User: The target is ribonuclease VapC3: MNCVVDASVAAKWFFEEEHTDEALLLLDIGNELHTPDLLLIEFDSILCKRIRREEISEEEGEVIRDAIRSVPVQSHPSGDLLDAAFYLANRTRRSIYDCIYLALAMLLDGRMVTADRRFYDGVQGGLAEKCLLWVGDLV

The starting antibody Fv is: VH: QVQLVQSGAEVKKPGASVKVSCKASGYSFKYTTINWVRQAPGQGLEWMGDINIKDGEIQYDKKFQGRVTMTRDTSISTAYMELSRLRSDDTAVYYCARKLPGSVLFAGMGVWGQGTTVTVSS VL: DIQMTQSPSFLSASVGDRVTITCRASQGIIMRDAWYQQKPEKAPKRLIYAANILDSGVPSRFSGSGSGTEFTLTISSLQPEDFATYYCQQSRGSSWTFGQGTKLEIK

A model of the two together, with the target as the first chain:
């Protein structure tokens, strides 16, 4: 199955958090994983925040940055997704950044997996509901 | 240069205690977990436990619980492992090793001390 | 506790050979595996973690694979410096465990 992962799921691969086991199962069970290249920007933002909060050192941050680039996830140009993302953002009232992920999931006829509770809850009952999976519902 | 330097070899009698030190250099000691692993002569590796340096949280393997104490002193970037009520089968090389905390995908330990030989004999 | 069973315990091979070492866990370890090389009188050195990620400075002839309960270490073209003992390790359980080791010797 084509699965689109976001930065919240990718963070769980590197930080022991609630649902880390479920997020890691995406790597273990051999799904075809995809992401927009925006992920790397958002992931760097997560790392910088954790460094500022003294949760990790700069050394650990650099090691994790190198490792995410070695995880077997197919990257897609975010620019190619912008037209669909713009349409989705104006219909769902979610940010353009969130809708780039949704647009990729729809393009691939797949599912986006997220660990962002606020994002997941915000799309329920709308047009994107059926292409979005909560990370905690993975087996 | 990132390294862990351990205290020297020890010879002990049964019933005694041993305290091995592990001094860190070349990195931010605070943001790590120090693990202790031992290896009896001709045998494999055996995990004993770990200590998170930042918050002092400890896990001991059940086999050693009640006999092992792991501590740290952040002012001198040093971790310690003390094993009490020594027996002859505690004769081993004792290693400290660093794990970067909060990094689940980085399984295991990337930086190891040189080892400390502890010999327990009458 | 999660047990790690490593095979073979002993392997004799020639320079240039491809060798494979297998480790089986008693239950799924969810990518919390590592592989180590240990030479006589030396501390272990981590080679691979999370099934297939090479540690920094490890030559590309080393590779890993696996998922669930079965993991492999492969050396694609054996070099003289690769003769050592190899260990797998899991860190999912509350106690971490190692395989019993594989001694790789030159033929």
């Amino acid at each position: 199955m084509n699965c689109v992962v976001d930065a919240s799921v990718a963070a769980k691969w590197f930080f022991e958090e609630e649902h880390t086991d479920e997020a890691l199962l995406l790597l273990d069970i051999g799904n075809e994983l995809h992401t927009p290249d925006l992920l790397l920007i958002e992931f760097d933002s997560i790392l910088c925040k954790r460094i500022r909060r003294e949760e990790i050192s700069e050394e650990e941050g650099e090691v994790i940055r190198d490792a995410i680039r070695s995880v077997p996830v197919q990257s897609h140009p975010s620019g190619d997704l912008l037209d669909a993302a713009f349409y989705l953002a104006n219909r769902t009232r979610r940010s353009i950044y969130d809708c780039i992920y949704l647009a990729l999931a729809m393009l691939l006829d797949g599912r986006m997996v997220t660990a962002d509770r606020r994002f997941y809850d915000g799309v329920q009952g709308g047009l994107a509901e059926k292409c979005l999976l909560w990370v905690g519902d993975l087996v | 240069q990132v390294q862990l330097v351990q205290s020297g070899a020890e010879v002990k009698k049964p019933g005694a205690s041993v305290k091995v030190s592990c001094k860190a250099s070349g990195y931010s000691f605070k943001y790590t977990t120090i693990n202790w692993v031992r290896q009896a002569p001709g045998q494999g590796l055996e995990w004993m436990g770990d200590i998170n340096i930042k918050d002092g949280e400890i896990q001991y393997d059940k086999k050693f619980q009640g006999r092992v104490t792991m501590t740290r002193d952040t002012s001198i970037s040093t971790a310690y492992m003390e094993l009490s009520r020594l027996r002859s089968d505690d004769t081993a090389v004792y290693y400290c090793a660093r794990k970067l905390p909060g990094s689940v995908l980085f399984a295991g330990m990337g930086v190891w001390g040189q080892g400390t030989t502890v010999t327990v004999s009458s | 506790d999660i047990q790690m069973t490593q095979s073979p315990s002993f392997l004799s091979a020639s320079v240039g050979d491809r060798v494979t070492i297998t480790c089986r866990a008693s239950q799924g370890i969810i990518m919390r595996d590592a592989w180590y090389q240990q030479k006589p009188e030396k501390a272990p050195k981590r080679l691979i973690y999370a099934a297939n990620i090479l540690d920094s400075g490890v030559p590309s002839r080393f590779s890993g694979s696996g998922s669930g309960t079965e993991f492999t270490l492969t050396i694609s073209s054996l070099q003289p410096e690769d003769f050592a003992t190899y260990y797998c390790q899991q860190s999912r359980g509350s106690s971490w465990t190692f395989g019993q080791g594989t001694k790789l010797e030159i033929k």

All effects described here come from computed structures assessed at the interface, not from measurements. Tell me whether H:Y31->R with H:V104->F affects binding (H: and L: mark the heavy and light chains, each numbered sequentially; target residues have no prefix).

Reply: It seems to: predicted binding weakens. In the parent sequence, the best design so far, H:Y31 in CDR-H1 hydrogen-bonds to E54 and rests against E54, I56 and S57. H:V104 in CDR-H3 pairs its backbone with that of F14 and touches E16, T20 and L24. The mutant cannot be placed reliably, so its contacts offer no explanation.

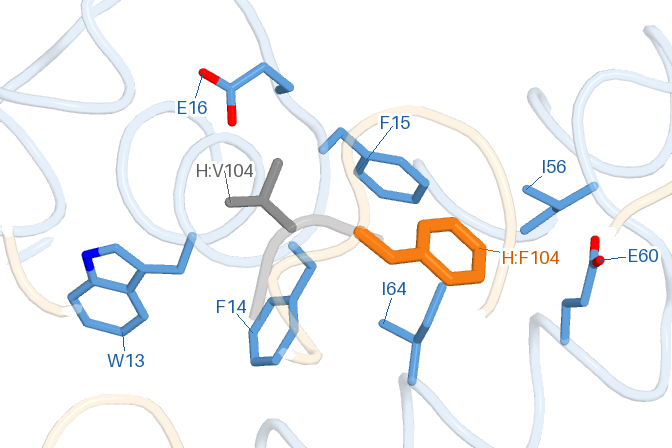
H:V104->F is shown near W13, F14, F15 and E16, with the old side chain gray, the new one orange and target residues blue. Throughout, dashed lines are the polar contacts of just the one model drawn; a bond that most other predictions lack is treated as absent in the text.

User: True or false: relative to the parent sequence, H:Y31->F with H:G102->S would favor binding.

Reply: False; predicted binding is about the same, so the parent stays. H:F31 keeps the ring's packing and adds E55, but lacks the hydroxyl that bonds to E54. In CDR-H3, H:S102 trades glycine's backbone bond with F15 for packing there and hydrogen bonds to E60. These gains and losses may cancel.

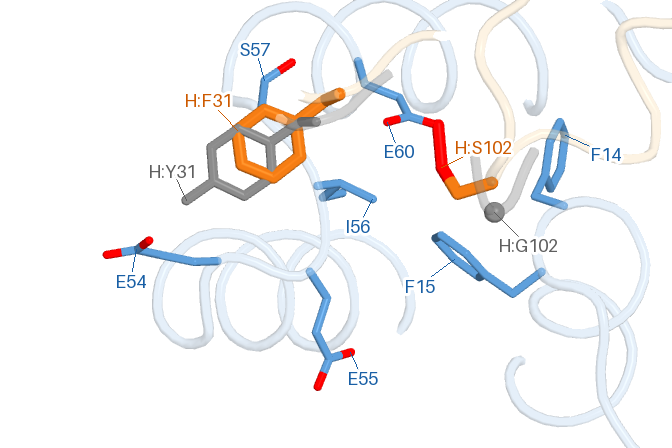
H:Y31->F and H:G102->S are shown with F15, E54, I56, S57 and E60.

User: Does H:Y31->F with H:L100->Y weaken or strengthen the association?

Reply: It strengthens it in the predictions, and both mutations enter the parent sequence. H:F31 still lies against E54, I56 and S57, without the hydrogen bond. In CDR-H3, H:Y100 keeps leucine's contact with E60 and also reaches V63, while H:S103 gains a hydrogen bond to the F14 backbone. The tyrosine's broader surface plausibly helps, though its effect is not isolated.

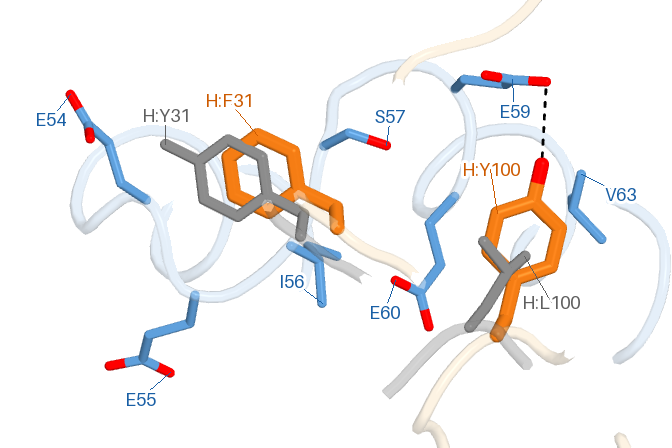
H:Y31->F and H:L100->Y are shown with E54, I56, S57, E60 and V63.

User: Can a design with H:F31->V and H:S103->V out-bind the parent sequence?

Reply: No, it is predicted to fall short. H:V31 touches E60 instead of E54, I56 and S57. H:V103 meets I64 but gives up serine's hydrogen bonds to the backbone of W13, F14 and F15. H:K54 also loses its bond to the E54 backbone. Valine supplies neither a broad ring nor a hydroxyl, and either loss could matter.

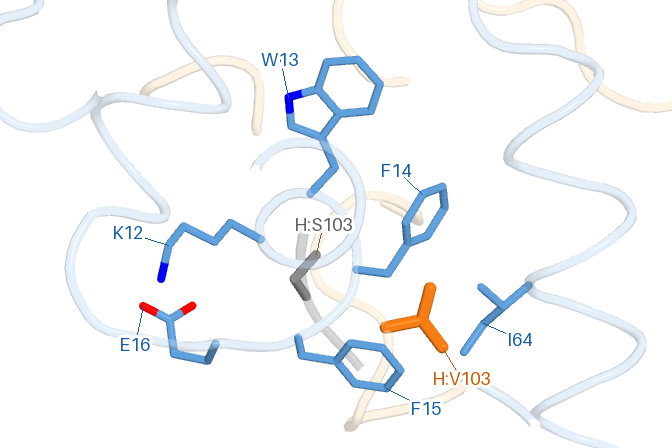
H:S103->V is shown with W13, F14, F15 and I64.

User: Is H:R98->N with L:R32->G likely to harm binding?

Reply: Yes, it is predicted to be very harmful, and no reliable binding arrangement emerges. In the parent, L:R32 in CDR-L1 forms salt bridges with E16 and D21, whereas H:R98 in CDR-H3 makes no consistent target contact. Removing the positive charge beside that acidic patch is a plausible cause, although H:R98 could also help shape its loop.

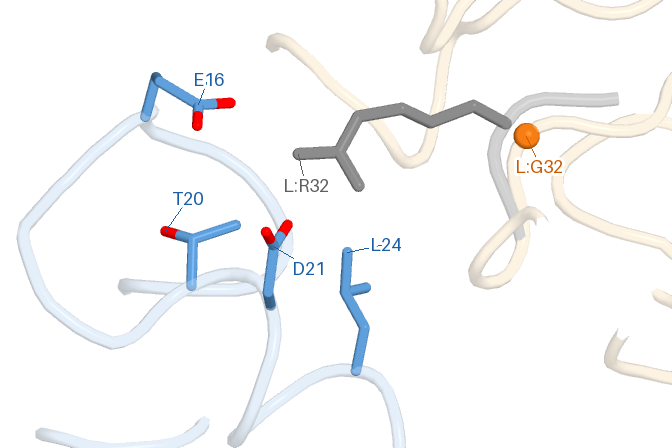
L:R32->G is shown with E16, T20, D21 and L24.

User: Assume H:S28->F is introduced. Is binding predicted to drop?

Reply: Yes, it is predicted to drop sharply. H:S28 in CDR-H1 hydrogen-bonds through its backbone to E59, and with phenylalanine the complex becomes uncertain. This mutation alone is responsible, perhaps because a bulky nonpolar ring fits poorly beside that acidic residue.

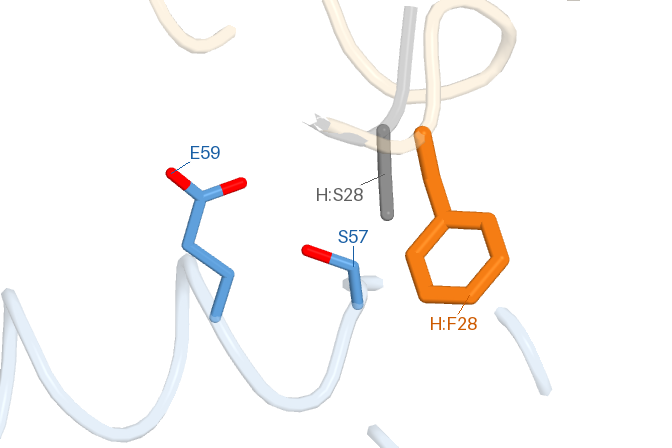
H:S28->F is shown with S57 and E59.

User: Tell me whether H:P101->R with L:M31->N affects binding.

Reply: It seems to: modelled binding weakens. Both H:P101 and H:R101 in CDR-H3 only graze E60, so the added charge finds no salt bridge. In CDR-L1, L:N31 replaces methionine's packing against L27 and D28 with hydrogen bonds to D28 and the L24 backbone, while L:G68 loses its bond to D28. The new bonds may not repay the lost packing, or CDR-H3 may miss proline's rigidity.

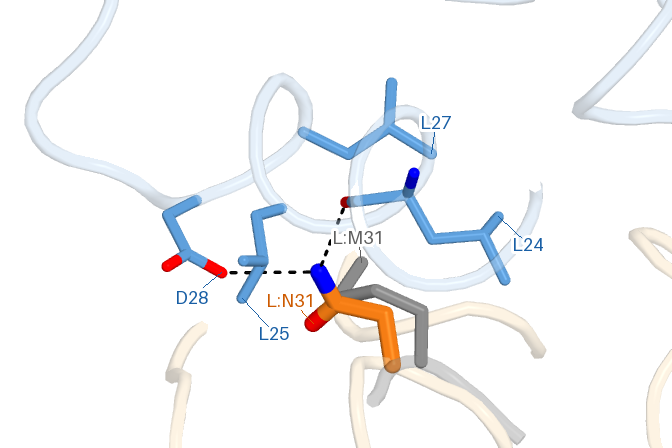
L:M31->N is shown with L24, L25, L27 and D28.

User: True or false: H:F106->L would favor binding over the parent sequence.

Reply: True, according to the predictions, and it is carried forward. H:F106 in CDR-H3 contacts F14, V63 and I64, while leucine keeps only V63, and H:S103 loses a hydrogen bond to F14. However, neighboring H:L105 gains a backbone bond with W13 and packing against L27. The smaller hydrophobic side chain may let the loop settle more favorably.

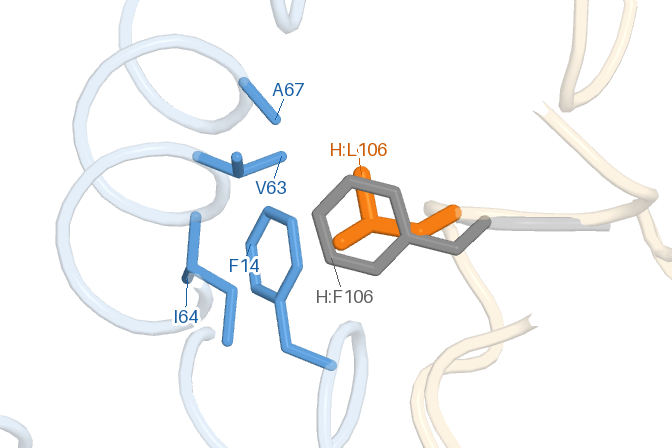
H:F106->L is shown with F14, V63, I64 and A67.

User: Does H:S28->Q with L:I30->K weaken or strengthen the association?

Reply: It weakens the predicted association. H:S28 only brushes S57 and E59 in this parent, and glutamine settles against S57. In CDR-L1, L:K30 gains a salt bridge with D21 but loses isoleucine's contact with L24. That nonpolar contact may be worth more than the charge pair, though the glutamine could also be costly.

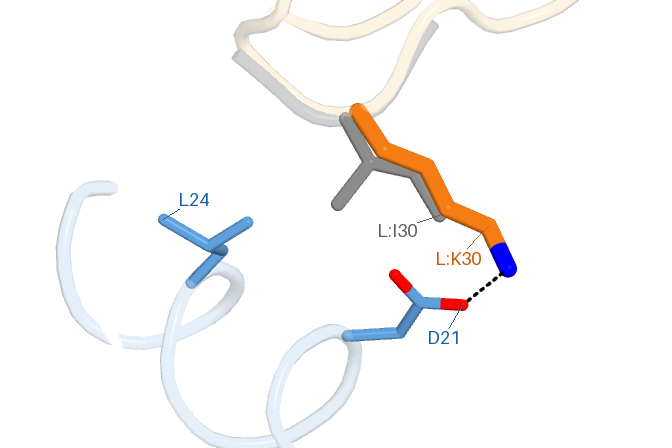
L:I30->K is shown with D21 and L24.

User: Can a design with H:S103->I and H:L105->S out-bind the parent sequence?

Reply: No, it is predicted to fall far short. H:I103 turns serine's light contacts with F14, E60 and I64 into packing and adds a backbone bond with F14. But H:S105 merely skims E16, losing leucine's backbone bond with W13 and its contacts with W13, F14 and L27. H:L106 also leaves V63. Uncovering this hydrophobic surface probably outweighs anything isoleucine adds.

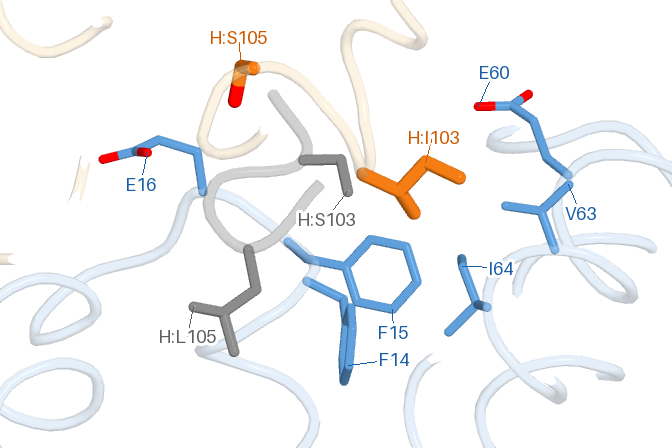
H:L105->S and H:S103->I are shown with F14, E16, E60 and I64, with the old binder overlaid on the new pose.

User: Is H:S103->G with H:V104->G likely to harm binding?

Reply: No, it is predicted to help, and both glycines join the parent sequence. Serine's light contacts and valine's packing against E16 and T20 give way to backbone hydrogen bonds, from H:G103 to F14 and from H:G104 to E16. Nearby, H:G102 bonds to E60, H:Y100 leans on E59, and H:L106 shifts from V63 to F14. Glycine's flexibility and lack of a side chain may let the backbone fit closer.

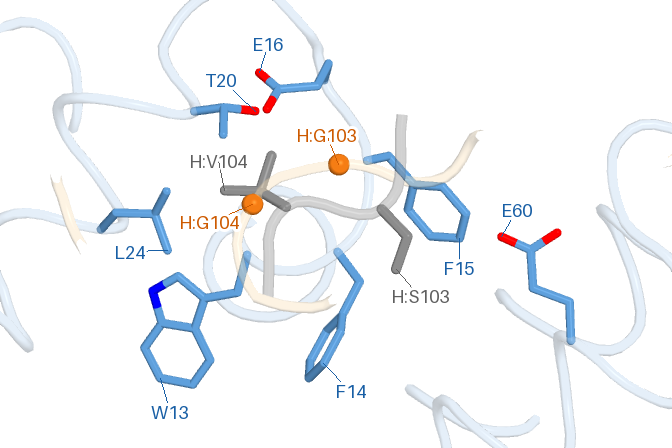
H:S103->G and H:V104->G are shown with F14, F15, E16, T20 and E60.

User: Assume H:Y100->M and H:L106->T are introduced. Is binding predicted to drop?

Reply: Yes, it is predicted to drop steeply. H:M100 still touches E60 and V63 but loses tyrosine's hydrogen bond and packing with E59. The smaller, more polar H:T106 keeps F14 but loses I64. Both give up contact with the same target helix, so either may contribute.

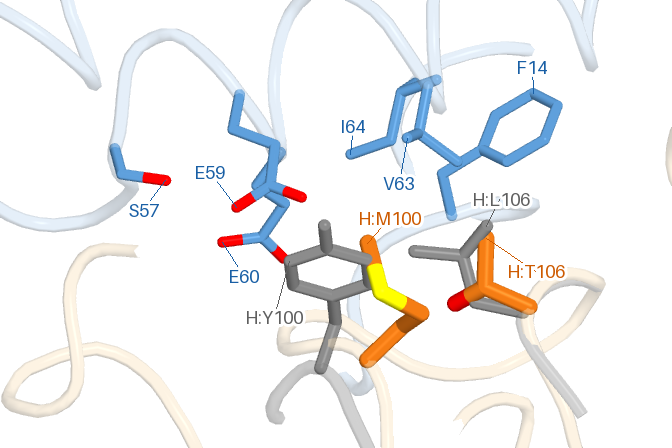
H:Y100->M and H:L106->T are shown with F14, E59, E60, V63 and I64.

User: Tell me whether H:F31->S with H:L106->I affects binding.

Reply: It seems to: computed binding weakens greatly. H:S31 hydrogen-bonds to E60 but abandons E54, I56 and S57. H:K30 and H:K54 lose their links to E54, as does H:G102 to E60. Since H:I106 keeps F14 and I64 and adds A67, the missing ring is the likelier cause, though isoleucine's different branching may also matter.

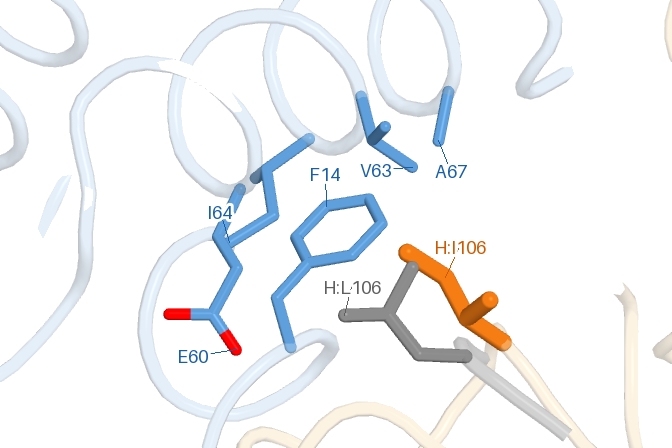
H:L106->I is shown with F14, V63, I64 and A67.

User: True or false: relative to the parent sequence, H:Y100->N with L:R32->H would favor binding.

Reply: False; it is predicted to disfavor binding strongly, and the antibody's placement is unreliable. Asparagine is probably too short to span E59, E60 and V63 as tyrosine does. Histidine, mostly uncharged, is unlikely to reproduce arginine's salt bridges with E16 and D21.

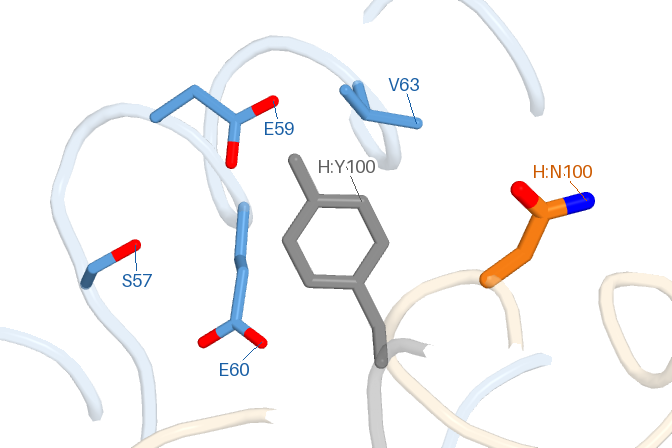
H:Y100->N is shown with S57, E59, E60 and V63.

User: Which design is best overall?

Reply: The one carrying H:Y31->F, H:L100->Y, H:S103->G, H:V104->G and H:F106->L. It is predicted to bind far better than the start, with a confidently modelled interface.

Its sequence is: VH: QVQLVQSGAEVKKPGASVKVSCKASGYSFKFTTINWVRQAPGQGLEWMGDINIKDGEIQYDKKFQGRVTMTRDTSISTAYMELSRLRSDDTAVYYCARKYPGGGLLAGMGVWGQGTTVTVSS VL: DIQMTQSPSFLSASVGDRVTITCRASQGIIMRDAWYQQKPEKAPKRLIYAANILDSGVPSRFSGSGSGTEFTLTISSLQPEDFATYYCQQSRGSSWTFGQGTKLEIK

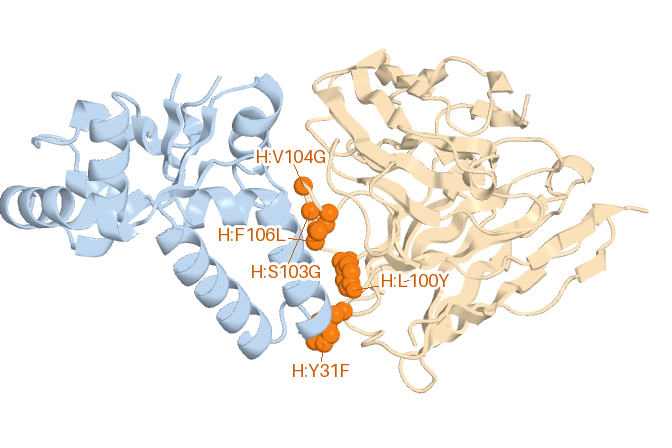
The final complex is shown with the target pale blue, the binder pale orange and the side chains that differ from the start as orange spheres.

User: What does this target want from a binder?

Reply: The predictions favor a CDR-H3 that combines backbone hydrogen bonds with hydrophobic packing. Tyrosine at H:100 spans E59, E60 and V63, and glycines at H:102 to H:104 bond to E60, F14 and E16. Leucine at H:105 covers W13, F14, L24 and L27, and leucine at H:106 meets F14 and I64.

Around that loop, they favor an aromatic ring at H:31 and nonpolar side chains at L:30 and L:31. Positive charges meet the target's acids, with H:K30 at E54, H:R98 at E59, and L:R32 at E16 and D21.

They argue against phenylalanine at H:28, small residues at H:31, added bulk at H:103 or H:104, small polar residues at H:100, H:105 or H:106, and losing the arginine at L:32. Only H:S28->F and H:F106->L are assessed alone, so the other preferences are inferred from paired mutations and modelled contacts.